# Substitutions in a minibinder against a GIY-YIG nuclease family protein

The target is a GIY-YIG nuclease family protein from Gammaproteobacteria.

Target sequence: MTRRKANQYFHVYILVSQSAESVVKVGKANNLSRTRSLARMGYAGRHDWSHIASFPMNSNHEALALESLVIAKLSNQGYKLPRMSWTNLINGKPSYADECFSCSAEHAITVANEMASLIEQHI

Starting binder sequence: MKTSKKKLIIKVNVNDGDFDKRRIRFDIKDPHDFRIFQILAKIAKEFLSESENSKPEIRVFVEEE

Structure prediction before any mutation:
């Protein structure tokens, strides 16, 4: 019996949408299809999410910790956008987006590298 | 028979305005979880204590499951 392993990769990802104003999203996933899913759903009212960077971690909790630190750091730097309401186009249900930022993708990547390095140093 | 259904859960919430609903759940009986929690708390506290404008918070809750 052969197991598929596609869902065993824990990653923090950074996406960009450049429709009207550039928006960065930070998130965590177990596979790489998350970007296409978010674009199909219309996450935060946007359909043009592009994957910019991925930060693999060795466990789910390490990925959650990295995600949390990146979000907290970017928020503390003043880049967090207010909660956005949106409608999921796949299921028609209202939802919220709390992980969107006004910084450049390059800045978000820099912060993610810094936080990943800090986690690695303390292990 | 040693059947423990209790998990002692630490929930960490790093709050900065609209971000207050995020909680990471750690089982403190799992040494890996607990170490990751300690690392997260240390790093977050260091840069949150450098903030001078917002009211960033680290909230830690301990629950049994």
């Amino acid at each position: 019996m052969t197991r598929r392993k596609a869902n065993q990769y824990f990653h923090v990802y950074i996406l960009v949408s450049q429709s009207a104003e550039s928006v960065v999203k930070v998130g965590k996933a177990n596979n790489l299809s998350r970007t296409r899913s978010l674009a199909r759903m219309g996450y935060a009212g946007r359909h043009d999410w592009s994957h910019i960077a991925s930060f693999p971690m060795n466990s789910n909790h390490e990925a959650l910790a990295l995600e949390s630190l990146v979000i907290a750091k970017l928020s503390n730097q003043g880049y967090k956008l207010p909660r956005m309401s949106w409608t999921n186009l796949i299921n028609g249900k209202p939802s919220y987006a709390d992980e969107c930022f006004s910084c450049s993708a390059e800045h978000a990547i820099t912060v993610a590298n810094e936080m990943a390095s800090l986690i690695e140093q303390h292990i | 028979m040693k059947t423990s259904k209790k998990k002692l859960i630490i929930k960490v919430n790093v709050n900065d305005g609209d971000f207050d609903k995020r909680r990471i759940r750690f089982d403190i009986k799992d040494p890996h979880d607990f170490r990751i929690f300690q690392i997260l708390a240390k790093i977050a506290k260091e840069f949150l204590s450098e903030s001078e404008n917002s009211k960033p918070e680290i909230r830690v809750f301990v629950e049994e499951e």

All structures and outcomes here are unverified predictions from a structural model, not measurements.

## The first helix and flanking loops

Under His32Lys, Asp33Asn, Arg35Lys and Ser51Gly, predicted affinity falls below that of the starting binder, the initial working design. The original side chains hydrogen-bond to the target's Ser59, His61, His122/Ile123 backbone and Asn76, respectively. The mutant cannot be placed reliably, so which bonds survive is unknown.

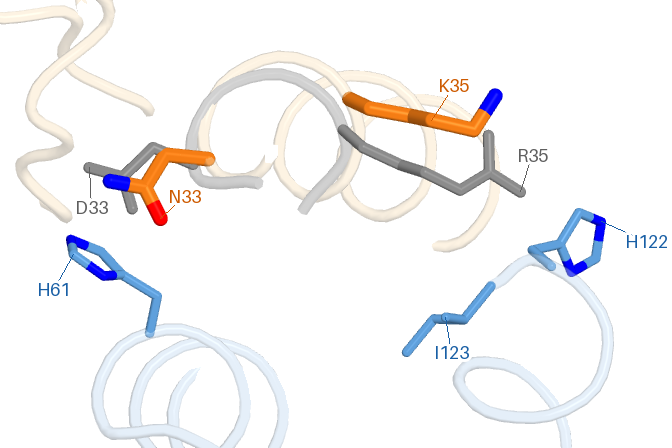
Arg35Lys and Asp33Asn near target His61, His122 and Ile123, with old side chains gray, new ones orange and target residues blue. Only one of the repeated predictions is pictured each time, with dashes for its possible hydrogen bonds; the text goes by what most predictions agree on, which may be fewer bonds.

The mutant with Phe19Leu, Arg35Phe, Ile43Gln and Phe47Trp is predicted to bind less tightly than the working design. Binder Ile43 and Phe47 normally cover a greasy target patch around Leu69, while Phe19 makes no lasting contact. No dependable pose emerges, but glutamine's polar amide and tryptophan's bulk may suit that patch poorly.

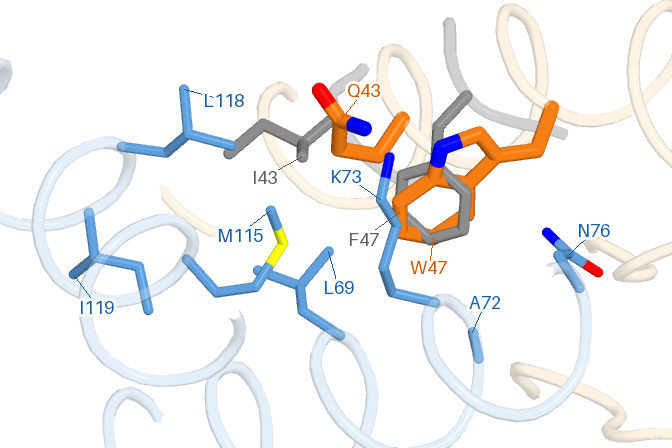
Phe47Trp and Ile43Gln beside target Leu69, Ala72, Lys73, Asn76, Met115, Leu118 and Ile119.

For Val14Ile, Asp16Glu, Ile43Val and Ser51Gly, the prediction is a large improvement, and this mutant becomes the working design. In the binder's loop, Val14 meets only target Ala72, whereas the longer Ile14 also reaches Ser68 and Leu69. Neighboring binder Asn15 gains a hydrogen bond to the target's Ser68 backbone and rests against Ile71.

The other substitutions shed contacts. Binder Val43 keeps target Leu69 and Leu118 but loses Ile119, Gly51 gives up the hydrogen bond to target Asn76, and Glu16 loses a faint contact with target Lys80. Better loop packing plausibly explains the gain, though no substitution is tested alone.

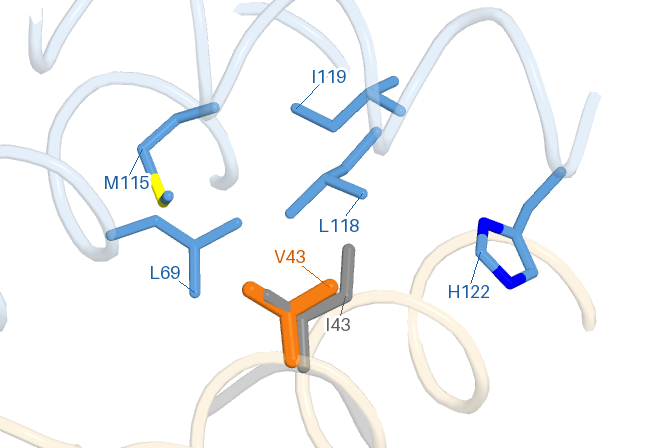
Ile43Val with target Leu69, Met115, Leu118, Ile119 and His122.

## The second strand and the helix face

The Ile14Asp, Ile24Phe, Val43Ala and Ser54Ala mutant loses much of its predicted affinity, and its placement is uncertain. Aspartate puts a charge where binder Ile14 meets target Leu69 and Ala72, and alanine shortens the reach toward target Leu118. Either could be costly, as could enlarging binder Ile24, which sits against target Leu64.

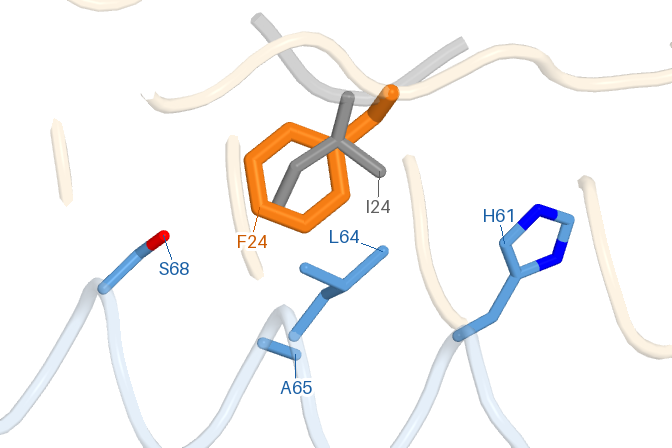
Ile24Phe with target His61, Leu64, Ala65 and Ser68.

Once Ile24Phe, Leu40Ile, Phe47Ile and Ser54Asp are made, the modelled grip is far looser than the working design's. Binder Leu40 normally touches target Leu69, and Phe47 lies across target Ala72 and Lys73. Isoleucine branches close to the backbone and may fill neither space well, although no trustworthy pose confirms this.

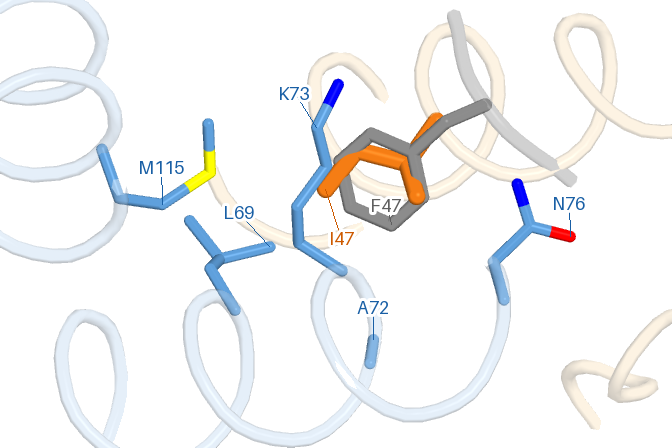
Phe47Ile with target Leu69, Ala72, Lys73, Asn76 and Met115.

Under Ile24Ala, Arg35His, Glu46Ile and Ser54His, predicted affinity drops sharply, with no settled pose. Alanine offers less surface to target Leu64, and histidine may be too short to replace arginine's bond to the target's His122 backbone. Binder Glu46 and Ser54 have little direct contact to lose.

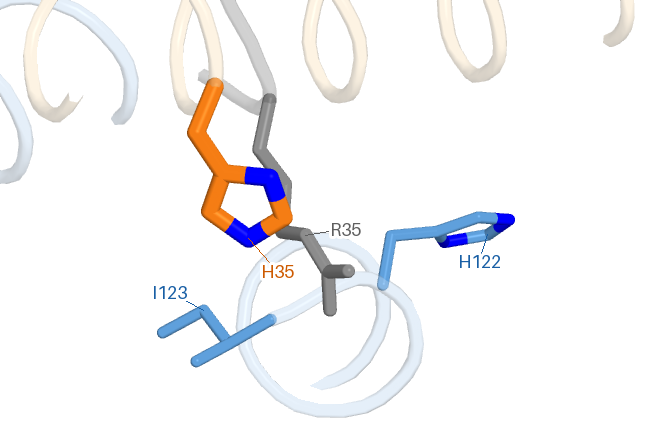
Arg35His with target His122 and Ile123.

With Ile24Phe and Arg35Lys, the modelled complex is much weaker than the working design's. Its geometry is unresolved, but both substitutions keep their chemical class, so shape may matter. A flat ring replaces a branched chain beside target Leu64, and lysine offers the target's His122 backbone fewer bonding geometries than arginine.

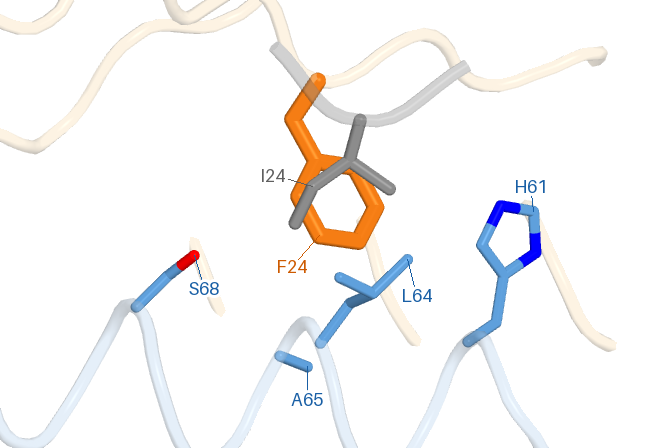
Ile24Phe beside target His61, Leu64, Ala65 and Ser68.

Ile24Ser with Ile36Tyr is a major predicted setback and yields no reliable structure. Serine removes hydrophobic cover from target Leu64. Binder Ile36, on the helix, nestles among target His61, Glu62 and Ile123, where tyrosine may be too large.

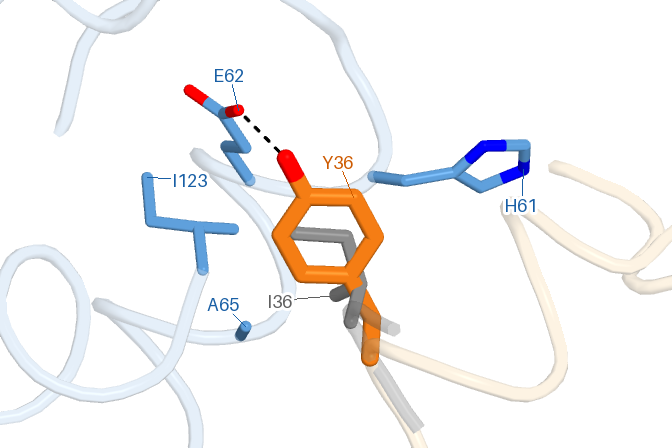
Ile36Tyr with target His61, Glu62, Ala65 and Ile123.

The Ile24Val, Phe26Asn, Glu46Gln and Phe47Asp mutant suffers a large loss of computed affinity and has no clear pose. It removes binder rings that lean on target His61 (Phe26) and on target Ala72 and Lys73 (Phe47). Small polar replacements probably cannot supply that packing, even with a lysine near the new aspartate.

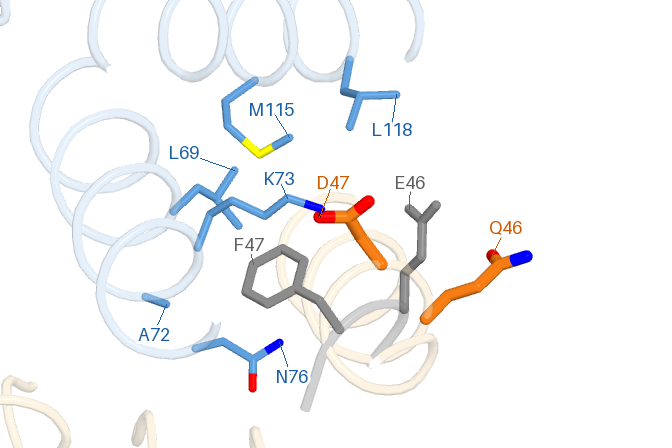
Phe47Asp and Glu46Gln with target Leu69, Ala72, Lys73, Asn76, Met115 and Leu118.

## The helix rim and central face

With Ala44Glu and Gly51Arg in place, the binder is expected to hold far more loosely than the working design. The original residues only graze target Leu69 and Asn76, respectively, so lost contacts explain little. Large charged side chains might crowd these spots, but the mutant's position is too uncertain to tell.

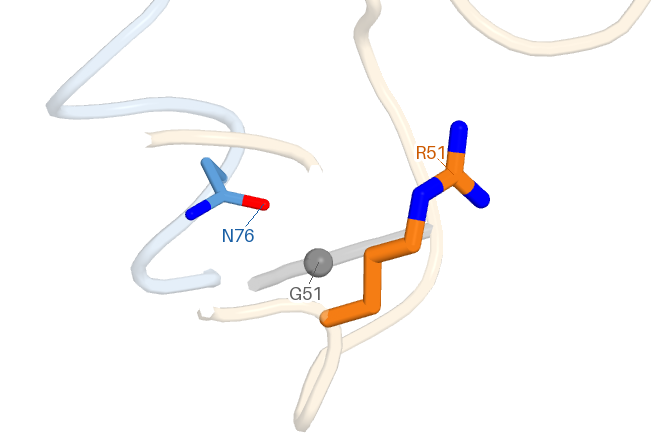
Gly51Arg with target Asn76.

Under Arg22Phe, Ile39Val, Lys42Leu and Glu46Asp, computed affinity falls steeply, and no convincing complex forms. Phenylalanine cannot make binder Arg22's salt bridge to target Glu99. Valine also trims binder Ile39, which rests on target Ile119, His122 and Ile123, while binder Lys42 only brushes that histidine.

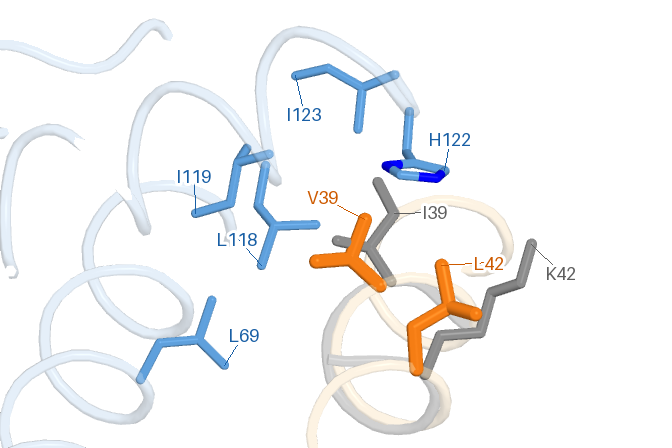
Ile39Val and Lys42Leu with target Leu69, Leu118, Ile119, His122 and Ile123.

The mutant with Ile24Gln, Asp33Gln, Ile36Tyr and Ile39Trp is predicted to bind far less tightly than the working design. Large rings replace isoleucines on successive helix turns facing target Ile123 and could push the partners apart. Glutamine also alters the binder's contacts with target Leu64 and His61. Without a credible pose, these remain guesses.

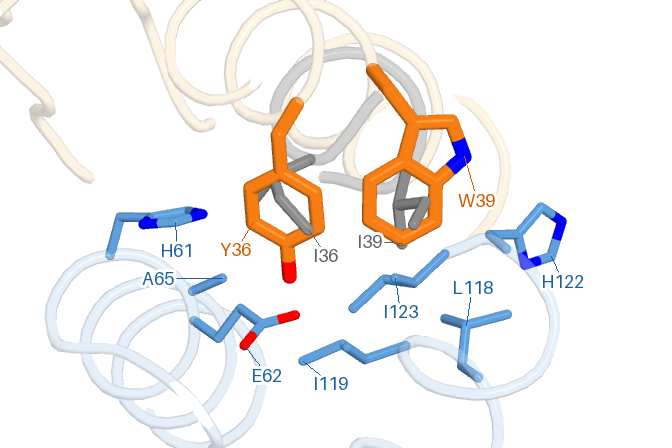
Ile36Tyr and Ile39Trp with target His61, Glu62, Ala65, Leu118, Ile119, His122 and Ile123.

For Arg22Lys, Ile24Val, Phe26Leu and Phe47Val, the prediction is a severe setback with an undetermined pose. Lysine retains the charge that pairs with target Glu99. The other substitutions stay hydrophobic but shrink, perhaps leaving gaps over target Leu64, His61 and Ala72.

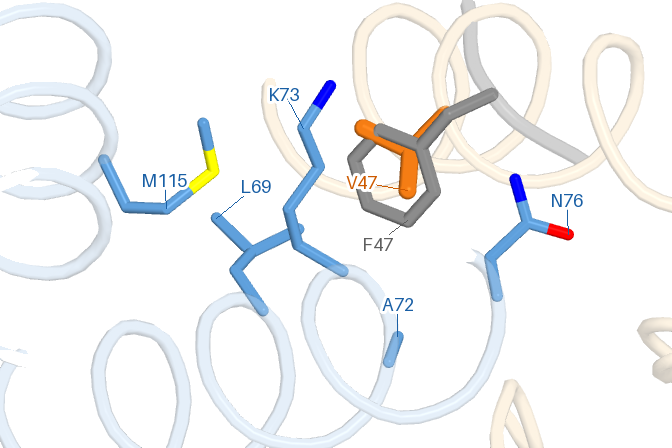
Phe47Val with target Leu69, Ala72, Lys73, Asn76 and Met115.

The Asn15Lys and Phe47Ile mutant loses considerable predicted affinity and cannot be positioned with confidence. Binder Asn15 hydrogen-bonds to the target backbone at Ser68 and Ala72, an arrangement that long, flexible lysine may not reproduce. The ring over target Lys73 goes too, so the cause is ambiguous.

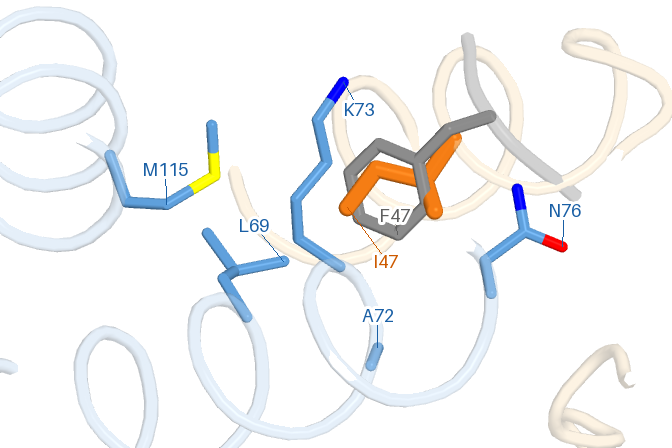
Phe47Ile beside target Leu69, Ala72, Lys73, Asn76 and Met115.

Once Arg25Phe and Ile36Met are made, the expected grip is much weaker than the working design's, again without a firm pose. Binder Arg25 bonds to target His61 through its backbone, which phenylalanine retains, so that contact offers no explanation. Flexible methionine may fit against target His61 and Glu62 less snugly than isoleucine.

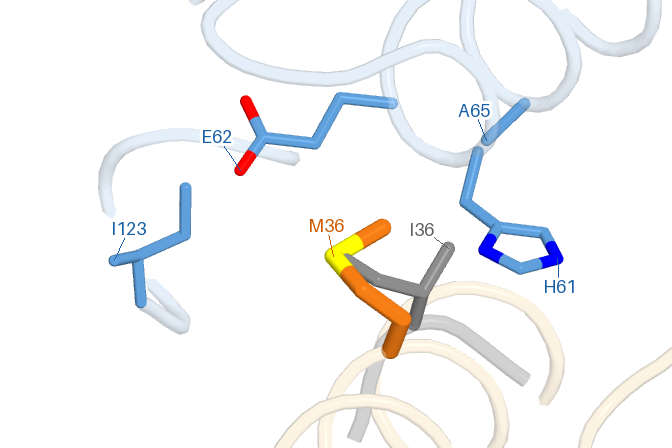
Ile36Met with target His61, Glu62, Ala65 and Ile123.

## Contacts along the target's helices

Under Arg35Met and Asn53Glu, predicted affinity moves downward. Binder Met35 lies against target Ile123 but lacks arginine's hydrogen bond to the His122 backbone. Binder Glu53 gives up asparagine's bond to the target's Ser75 backbone and only skims Asn76 and Gly78. The new packing apparently does not repay the lost bonds.

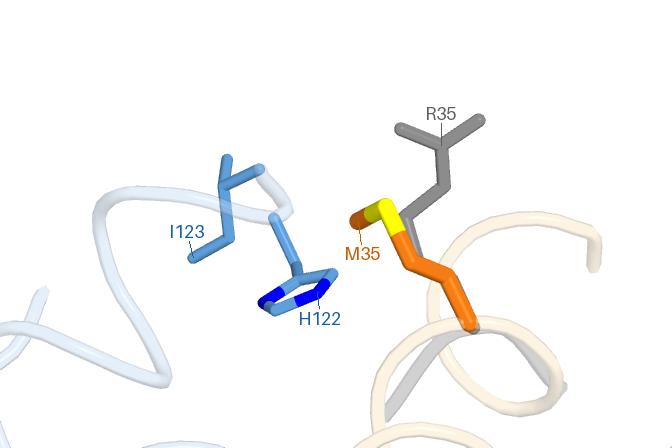
Arg35Met with target His122 and Ile123.

The Asp33Glu and Val43Lys mutant is predicted to bind more tightly than the working design, and replaces it. Binder Glu33 rests against target His61 instead of hydrogen-bonding to it. Binder Lys43 keeps valine's contacts with target Leu69 and Leu118 and adds Met115. Lysine's long hydrocarbon stem may cover this patch while its charged tip stays in water, though either substitution could carry the gain.

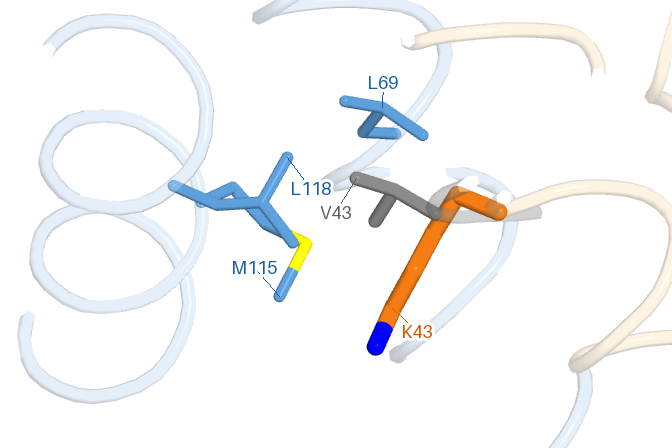
Val43Lys with target Leu69, Met115 and Leu118.

Ile24Val, Arg25Trp, Ile36Leu and Leu40Thr together are a large predicted setback. The binder shifts, and Thr40 meets target Ala65 in place of Leu69. Binder Trp25 and Leu36 keep their predecessors' partners, while Val24 adds target His61 and Arg22 gains a salt bridge to target Glu67. However, binder Ile14 slides from target Leu69 toward Ile71, and Asn15 loses its hold on target Ser68 and Ile71. Uncovering Leu69 and displacing the loop probably outweigh the additions.

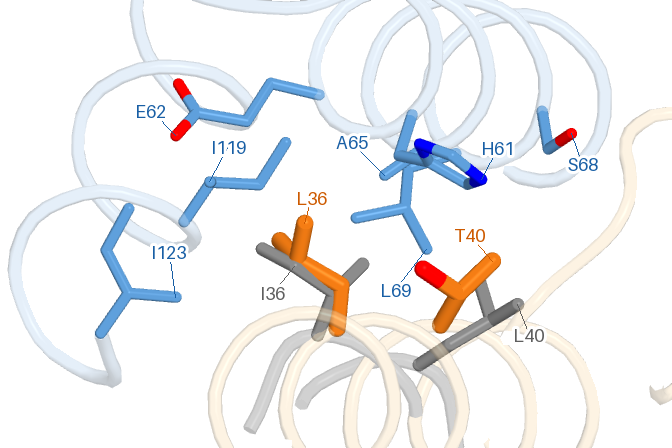
Ile36Leu and Leu40Thr with target His61, Glu62, Ala65, Ser68, Leu69, Ile119 and Ile123.

## The whole interface

The best design carries Val14Ile, Asp16Glu, Asp33Glu, Ile43Lys and Ser51Gly relative to the start. It is predicted to bind far better, with a confidently modelled interface.

Final binder sequence: MKTSKKKLIIKVNINEGDFDKRRIRFDIKDPHEFRIFQILAKKAKEFLSEGENSKPEIRVFVEEE

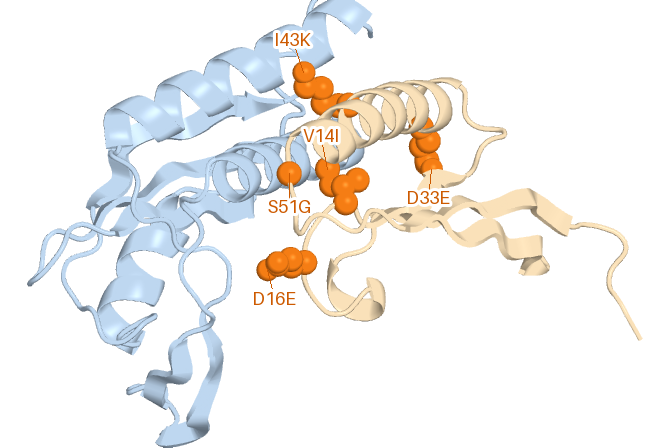
The final complex, with the target pale blue, the binder pale orange and side chains that differ from the start as orange spheres.

The predictions favor covering the target's hydrophobic surface around Leu69 with binder Ile14, Leu40, Phe47 and the stem of Lys43. Position 43 accepts both branched hydrophobic residues and lysine. Medium-sized branched side chains at binder positions 24, 36 and 39 suit target Leu64, His61 and Ile119, respectively, with an aromatic ring at 26 also meeting His61.

Around this core, the favored design offers hydrogen bonds to the target's backbone from binder Asn15 and Arg35. Binder His32 bonds to target Ser59, and the backbones of binder residues 25 and 47 bond to target His61 and Asn76. Salt bridges join binder Arg22 to target Glu99 and binder Glu50 to target Lys73.

Since substitutions always come in groups, the cautions are tentative. The predictions disfavor replacing binder Ile24, Arg35 or Phe47, even with similar residues. They also weigh against bulky rings at binder positions 36 and 39, and against short polar side chains where the binder covers target Leu69.